A phenylalanine sits on one helix of this site with an arginine a turn away on either side, making a greasy spot in positively charged surroundings. The target is a ClbS/DfsB family four-helix bundle protein from Chloroflexota, and its designed partner is a 92-residue minibinder. Every structure and binding outcome here is computed rather than measured.

Target sequence: MTNVMTAQELLTLMAASRTRLLAAIDGLSPAEMVQPGVVDDRSVKDLLAHLAAWQSRLVRLLFQLSRDQKPSVDTRDADTINAEIYTQQKDRALDLVLADFHGVYQQVRLRVAALDDQTLRRRIGQTTLAALIRASTDEHDDEHAAQLMAWRQRAP

Starting binder: PEYQSDKVLSRIIKFFLENIDNDPDDPEEAIELLKELLEELKEKGELSFAAVLFIYFDIQDALEYFRLNGNDFDLDDFADWIDDFLFDDDDQ

Computed backbone of the complex, before any changes:
Amino acid sequence: MTNVMTAQELLTLMAASRTRLLAAIDGLSPAEMVQPGVVDDRSVKDLLAHLAAWQSRLVRLLFQLSRDQKPSVDTRDADTINAEIYTQQKDRALDLVLADFHGVYQQVRLRVAALDDQTLRRRIGQTTLAALIRASTDEHDDEHAAQLMAWRQRAP
Amino acid sequence: PEYQSDKVLSRIIKFFLENIDNDPDDPEEAIELLKELLEELKEKGELSFAAVLFIYFDIQDALEYFRLNGNDFDLDDFADWIDDFLFDDDDQ
């Protein structure tokens, strides 16, 4: 098999990881979703907002590429960006966070589906676009799905 | 529940498309009305990020149609406005 990810392969990985993430939160009440302590002081709501924020940044990048624009690359360290996202999102209503969590993911799928192999090989900073998509989508979803599953197992 | 904004959003999209298709005015007026409504919903805390993305991408073909058919409409200027609106950070 080649080292090159196709759009279809990415969509397959994204769908599988999103299914695992949704399974990890299945059955939680709204009250359970806002309790702190899933990862440090973050709640389920905070993690979903965090995922949606990173995936919206990916949508922006893909939009810029489709317009032949130079992508806006945030060069700050991840901890600084994550703290900013948390501050921006922590007081948003759960319903709005869920709307973004689901809706931004749909926009990512639509934009990824339109990419050809040449575009997926393009260098974005120190990585390829394909690797950046994975880091923002299936790998990121799976990371938090694992954290959510571990949290649910240790709850009394 | 999730969606008083979804009902409002559906009405906004329908209103915009009707103004583009049947409007005696040019598309710039419809775009300005859309911008004003988006700003109002954002101030009220009633606007999801994804909803704005859906609006933008859903109307892109209509806007491109008007530009290609001789309207002197700046599609890039609207795209830049949406980018600034969604991401809050206008780094100059």

That phenylalanine is the target's Phe63, and the starting binder surrounds it with Tyr56 and Phe57 from helix 3 and Ala79 from helix 4. Binder aspartates pair with the flanking target arginines: Asp76 and Asp80 with Arg67, and Asp83 with Arg60. At the start of helix 3, the backbone of binder Phe49 and Ala50 hydrogen-bonds to target Asp100.

All substitutions are in the binder. Each mutant is made from, and compared with, the best design so far, called the parent sequence.

## Mutant 1: positions 53 and 76

Leu53 to Ser and Asp76 to Glu give weaker predicted binding, so the parent sequence stays. Leu53 lies against target Val59 and Gln107, and Asp76 pairs with target Arg67, but the mutant cannot be placed reliably. Serine may offer too little nonpolar surface, or the longer glutamate may fit the salt bridge poorly.

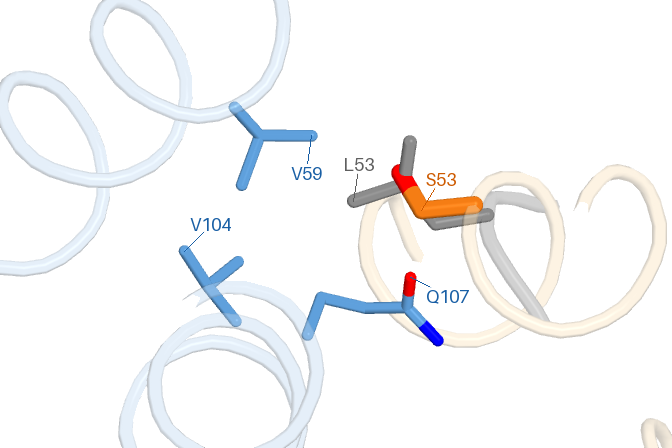
Leu53 to Ser beside target Val59, Val104 and Gln107, with the old side chain gray, the new one orange and target residues blue. The close-ups each come from a single predicted structure, whose polar contacts are dashed; a bond that most other predictions lack is treated as absent in the text.

## Mutant 2: positions 42 and 54

With Lys42 to Tyr and Phe54 to Lys, predicted binding is stronger, and this becomes the parent sequence. Position 42, in helix 2, has no lasting contact either way. Phe54 rests on target Gly103 and Gln107, whereas lysine only grazes Gln107. Meanwhile, binder Ser48 gains a hydrogen bond to target Asp100, and Ala50 settles against target Asp100 and Val104. Removing the ring may let helix 3 seat more closely.

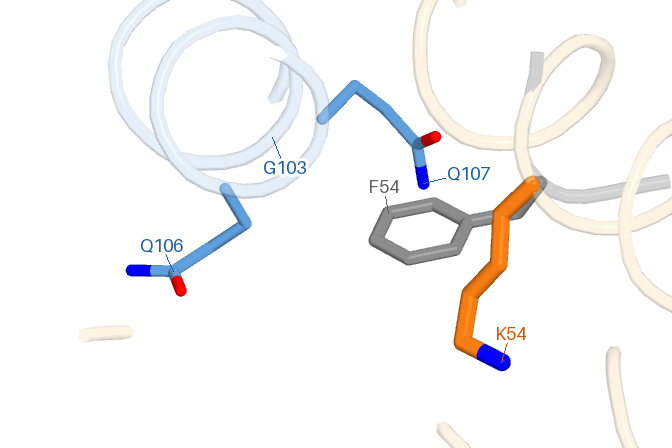
Phe54 to Lys with target Gly103, Gln106 and Gln107.

## Mutant 3: positions 15 and 79

Phe15 to Lys and Ala79 to Pro bring a large predicted loss and are dropped. No dependable complex emerges. Phe15, in helix 1, is outside the interface, while Ala79 meets target Phe63 and Arg67. Proline cannot donate a helical backbone hydrogen bond, so distortion of helix 4 is a plausible cause.

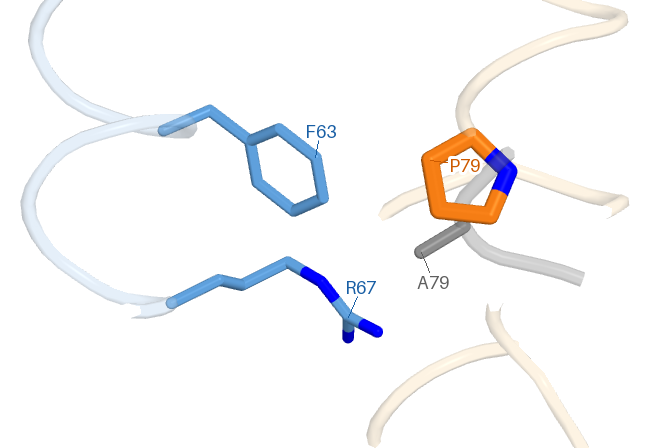
Ala79 to Pro beside target Phe63 and Arg67.

## Mutant 4: two loops and helix 4

This mutant combines Tyr3 to Glu, Ser48 to Leu, Ile82 to Gly and Phe87 to Gly. Predicted binding is much weaker, and none is kept. The original residues touch target Ala99, Asp100, Phe63 and Arg60, respectively, while the mutant's placement is uncertain. Two glycines remove nonpolar surface and probably loosen helix 4, though the loop substitutions may share the blame.

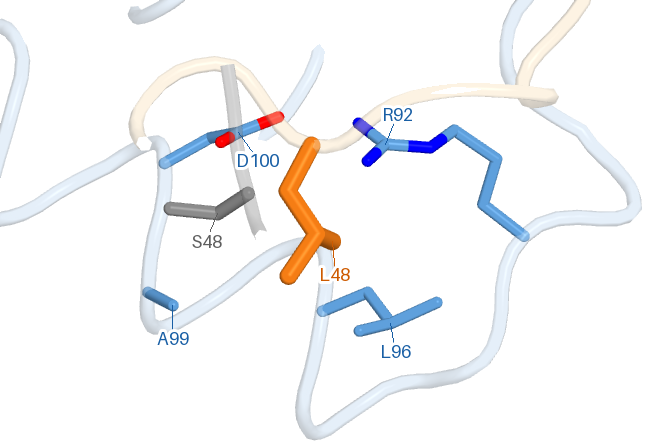
Ser48 to Leu among target Arg92, Leu96, Ala99 and Asp100.

## Mutant 5: positions 28, 47, 51 and 52

Glu28 to Asp, Leu47 to Ile, Ala51 to Phe and Val52 to Ile produce a large predicted loss, leaving the parent sequence unchanged. None of the original residues steadily touches the target. Ile47 now brushes target Arg92 and Leu96, and binder Ile82 leaves target Phe63. These small shifts hardly explain the result, though extra bulk in helix 3 might disturb the binder's own packing.

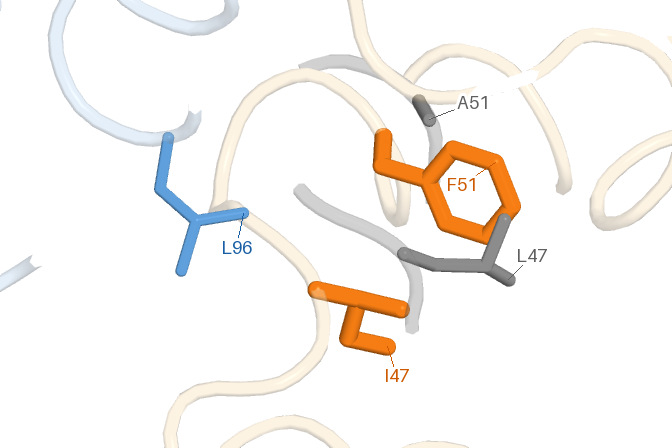
Leu47 to Ile and Ala51 to Phe with target Leu96.

## Mutant 6: positions 48, 49, 56 and 83

Ser48 to Thr, Phe49 to Thr, Tyr56 to Leu and Asp83 to Ile yield a predicted gain, and all carry forward. Thr48 rests against target Leu96 and Asp100 in place of serine's hydrogen bond. Thr49 gives up the ring's contacts with target Ser56 and Val104 but keeps the backbone bond to Asp100.

Leu56 stays on target Phe63, and Ile83 trades a salt bridge for packing against target Arg60 and Phe63, while binder Ile82 leaves that ring. Arginine has a hydrocarbon stem, so together with phenylalanine it may offer isoleucine a nonpolar shelf. No single substitution can be credited.

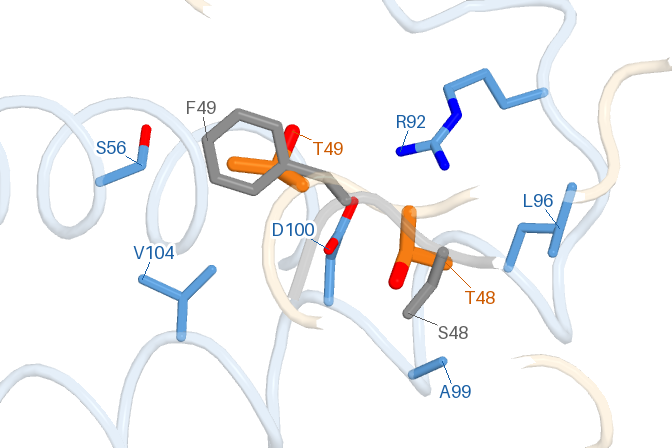
Phe49 to Thr and Ser48 to Thr with target Ser56, Leu96, Asp100 and Val104.

## Mutant 7: position 89

Asp89 to Glu, in the binder's tail, strengthens predicted binding and joins the parent sequence. The local contacts do not explain why: a hydrogen bond to target Gln88 gives way to a position near the like charge of target Asp74. The benefit may come from adjustments elsewhere. Binder Thr49 adds a hydrogen bond to target Asp100, Leu53 reaches target Ser56, and Gln60 moves from target Phe63 to hydrogen-bond with Ser66.

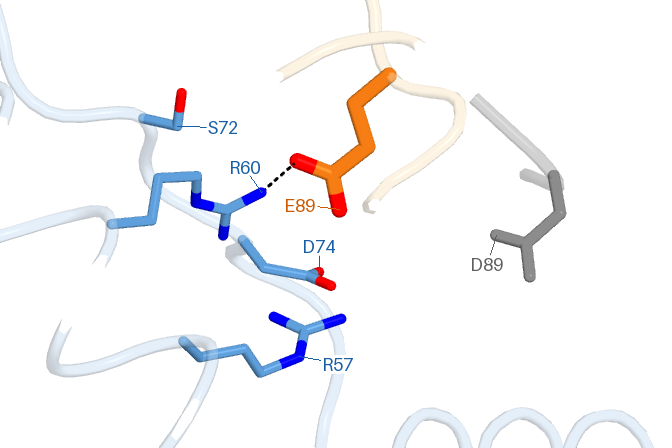
Asp89 to Glu with target Arg57, Arg60, Ser72 and Asp74, the old binder overlaid on the new pose.

## Mutant 8: position 60

Gln60 to Leu makes predicted binding much weaker and is discarded. Leucine cannot form glutamine's hydrogen bond to target Ser66 and lies against Phe63 instead. At the far end of helix 3, binder Thr49 loses its added bond to target Asp100. The polar contact may help align the whole helix, which more grease near the ring apparently cannot do.

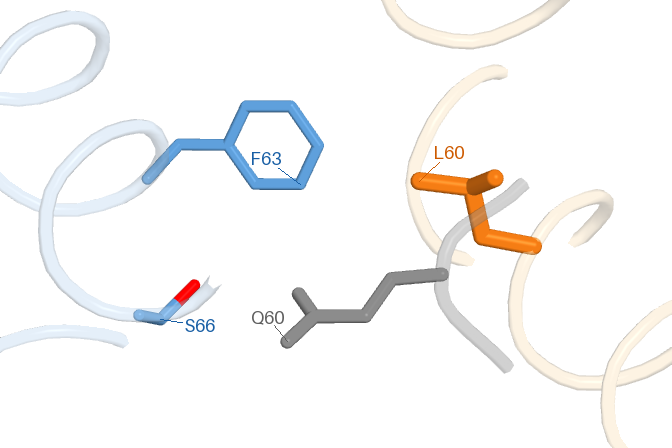
Gln60 to Leu beside target Phe63 and Ser66.

## Mutant 9: the tail

Glu89 to Phe and Gln92 to Asn cause a large predicted loss, so neither stays. Phe89 leaves the vicinity of target Asp74 to lean on Gln88, and binder position 92 remains unengaged. Binder Gln60 loses its bond to target Ser66, and Thr48 slips off target Leu96. The new tail contact may come at the expense of the main interface.

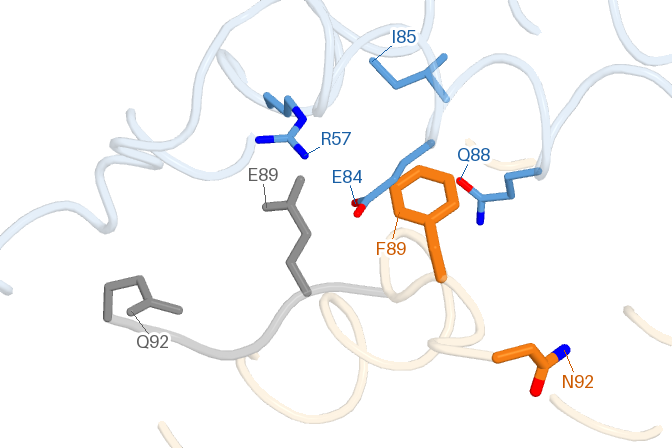
Glu89 to Phe and Gln92 to Asn with target Arg57, Glu84, Ile85 and Gln88, the old binder overlaid on the new pose.

## Mutant 10: positions 54, 57, 63 and 76

After Lys54 to Glu, Phe57 to Val, Leu63 to Tyr and Asp76 to Asn, predicted binding is weaker, and the parent sequence stands. Contacts at binder positions 54 and 63 are unchanged. Phe57 spans target Val59, Phe63 and Arg111, whereas valine meets only Leu110. Asn76 hydrogen-bonds to target Arg67 but has no charge to pair with it. Both the missing ring and the missing salt bridge could matter.

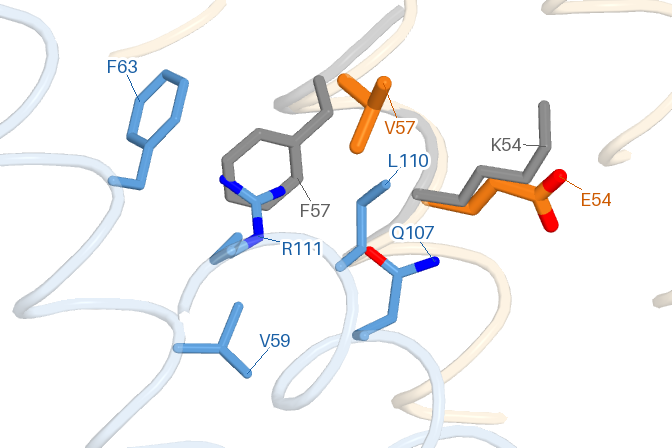
Phe57 to Val and Lys54 to Glu with target Val59, Phe63, Gln107, Leu110 and Arg111.

## Mutant 11: positions 47, 56, 60 and 80

Leu47 to Ala, Leu56 to Ile, Gln60 to Leu and Asp80 to Pro give a large predicted loss and are set aside. The first three original residues engage target Arg92, Phe63 and Ser66, and Asp80 skims target Gln69. The mutant has no trustworthy bound structure. Leu60 is already costly alone, and proline in helix 4 may add to the damage.

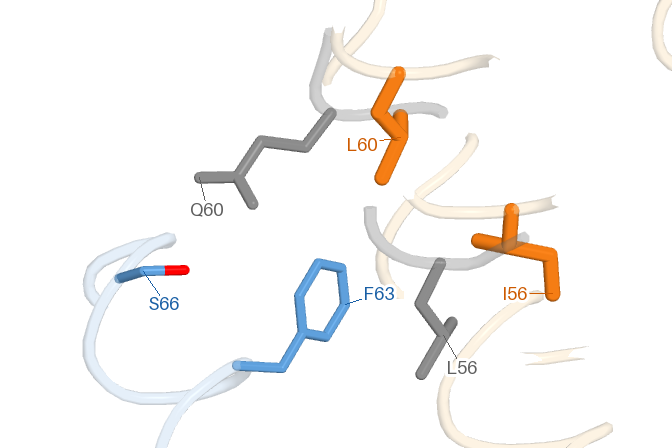
Gln60 to Leu and Leu56 to Ile beside target Phe63 and Ser66.

## Mutant 12: positions 45, 47, 56 and 92

Next come Gly45 to Pro, Leu47 to Phe, Leu56 to Phe and Gln92 to Asn. Predicted binding is far weaker, and the mutant is dropped. Its contacts are too uncertain to read. In the parent sequence, Gly45 grazes target Leu96 and the Leu47 backbone bonds to target Arg92. Proline could reshape this loop, while a ring replacing Leu56 may fit differently against target Phe63.

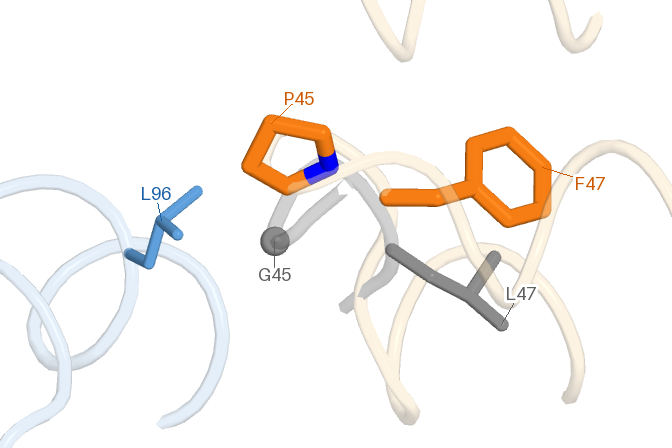
Leu47 to Phe and Gly45 to Pro near target Leu96.

## Mutant 13: positions 16 and 60

Pairing Phe16 to Gln with Gln60 to Leu leads to a large predicted loss, and neither is retained. Position 16 stays out of the interface. Leu60 again exchanges the bond to target Ser66 for contact with Phe63, and Thr49 again loses a bond to target Asp100. The echo of mutant 8 suggests that leucine accounts for much of this.

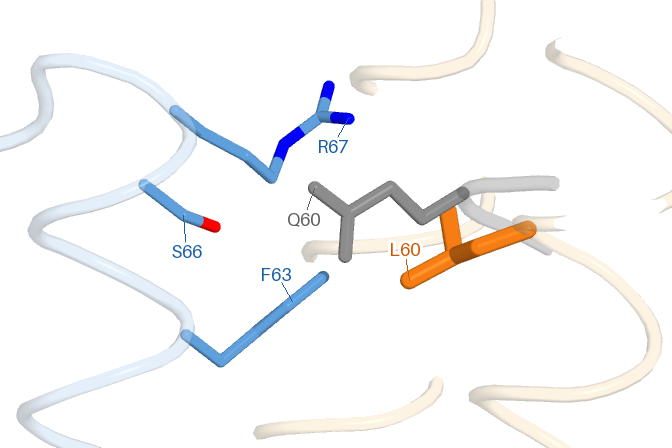
Gln60 to Leu with target Phe63, Ser66 and Arg67.

## Mutant 14: positions 1, 15, 33 and 38

With Pro1 to Met, Phe15 to Glu, Leu33 to Phe and Leu38 to Ile, predicted binding is stronger, giving a new parent sequence. These positions lie at the N-terminus and in helices 1 and 2, with no stable target contact before or after. The interface offers no explanation, though an effect on the binder's fold is possible.

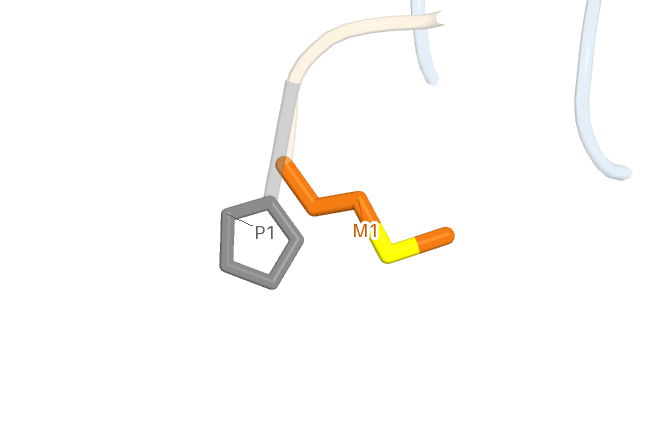
Pro1 to Met, with no target residue close enough to draw.

## Mutant 15: positions 45, 76, 79 and 90

Gly45 to Pro, Asp76 to Leu, Ala79 to Phe and Asp90 to Tyr weaken predicted binding greatly and are not adopted. Leu76 merely brushes target Arg67, ending the salt bridge. Phe79 reaches that arginine as well as target Phe63, but binder Phe87 loses target Ser56 and Arg57, suggesting that the added bulk displaces helix 4. Pro45 loses a faint contact with target Leu96, and Tyr90 gains one with target Arg60.

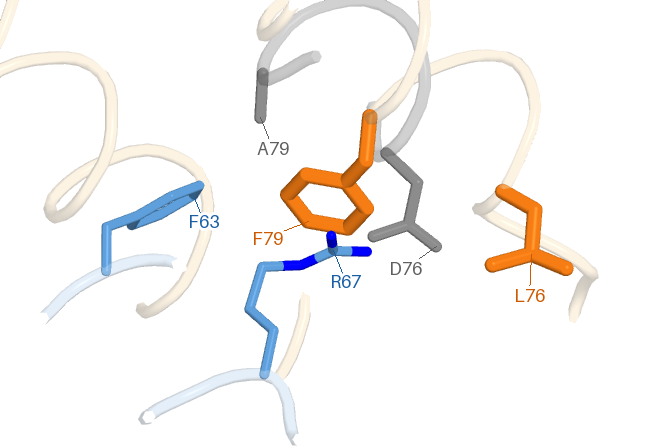
Ala79 to Phe and Asp76 to Leu beside target Phe63 and Arg67.

## Mutant 16: positions 3, 53, 60 and 87

Tyr3 to Phe, Leu53 to Tyr, Gln60 to Leu and Phe87 to Tyr result in a large predicted loss, so the parent sequence holds. Both new tyrosines hydrogen-bond to the target backbone around Ser56. However, Phe3 loses tyrosine's hold on target Asp95 and Leu96, and Leu60 again forfeits target Ser66. The new bonds apparently do not compensate.

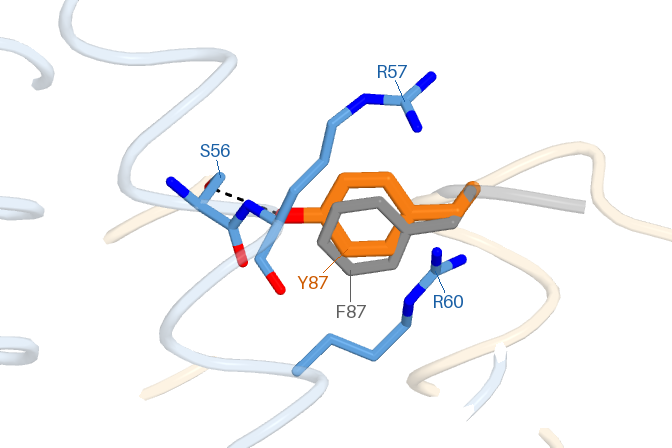
Phe87 to Tyr with target Ser56, Arg57 and Arg60.

## What the target wants

The best design is mutant 14, which includes the substitutions from mutants 2, 6 and 7. Its predicted binding is much stronger than the starting binder's, and its interface is modelled with confidence.

Final binder: MEYQSDKVLSRIIKEFLENIDNDPDDPEEAIEFLKELIEELYEKGELTTAAVLKILFDIQDALEYFRLNGNDFDLDDFADWIIDFLFDEDDQ

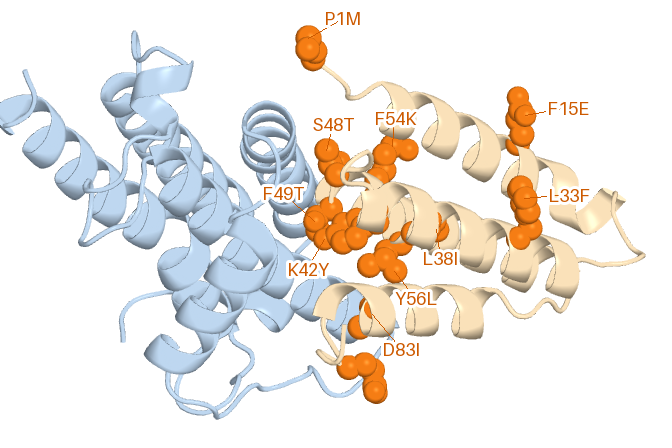
The final complex, with the target pale blue, the binder pale orange and side chains that differ from the start as orange spheres.

The predictions favor modest nonpolar side chains around target Phe63, supplied here by Leu56, Ala79 and Ile83. Binder Leu53 extends that surface onto target Ser56 and Val59. Aromatic rings lie against arginines, with binder Phe57 on target Arg111 and binder Phe87 on target Arg57 and Arg60.

Polar anchors frame this patch. Target Asp100 takes hydrogen bonds from the compact Thr49 and Ala50 at the start of helix 3, with binder Thr48 packed alongside. Target Ser66 pairs with binder Gln60, and target Arg67 with binder Asp76 and Asp80. At the edge, binder Tyr3 bonds to target Asp95, and the Leu47 backbone to target Arg92.

The clearest thing to avoid is leucine at binder position 60. With less certainty, because the substitutions come in groups, the predictions also disfavor proline or glycine in helix 4, proline at 45, small side chains at 53 or 57, a bulky ring at 79 and loss of the negative charge at 76.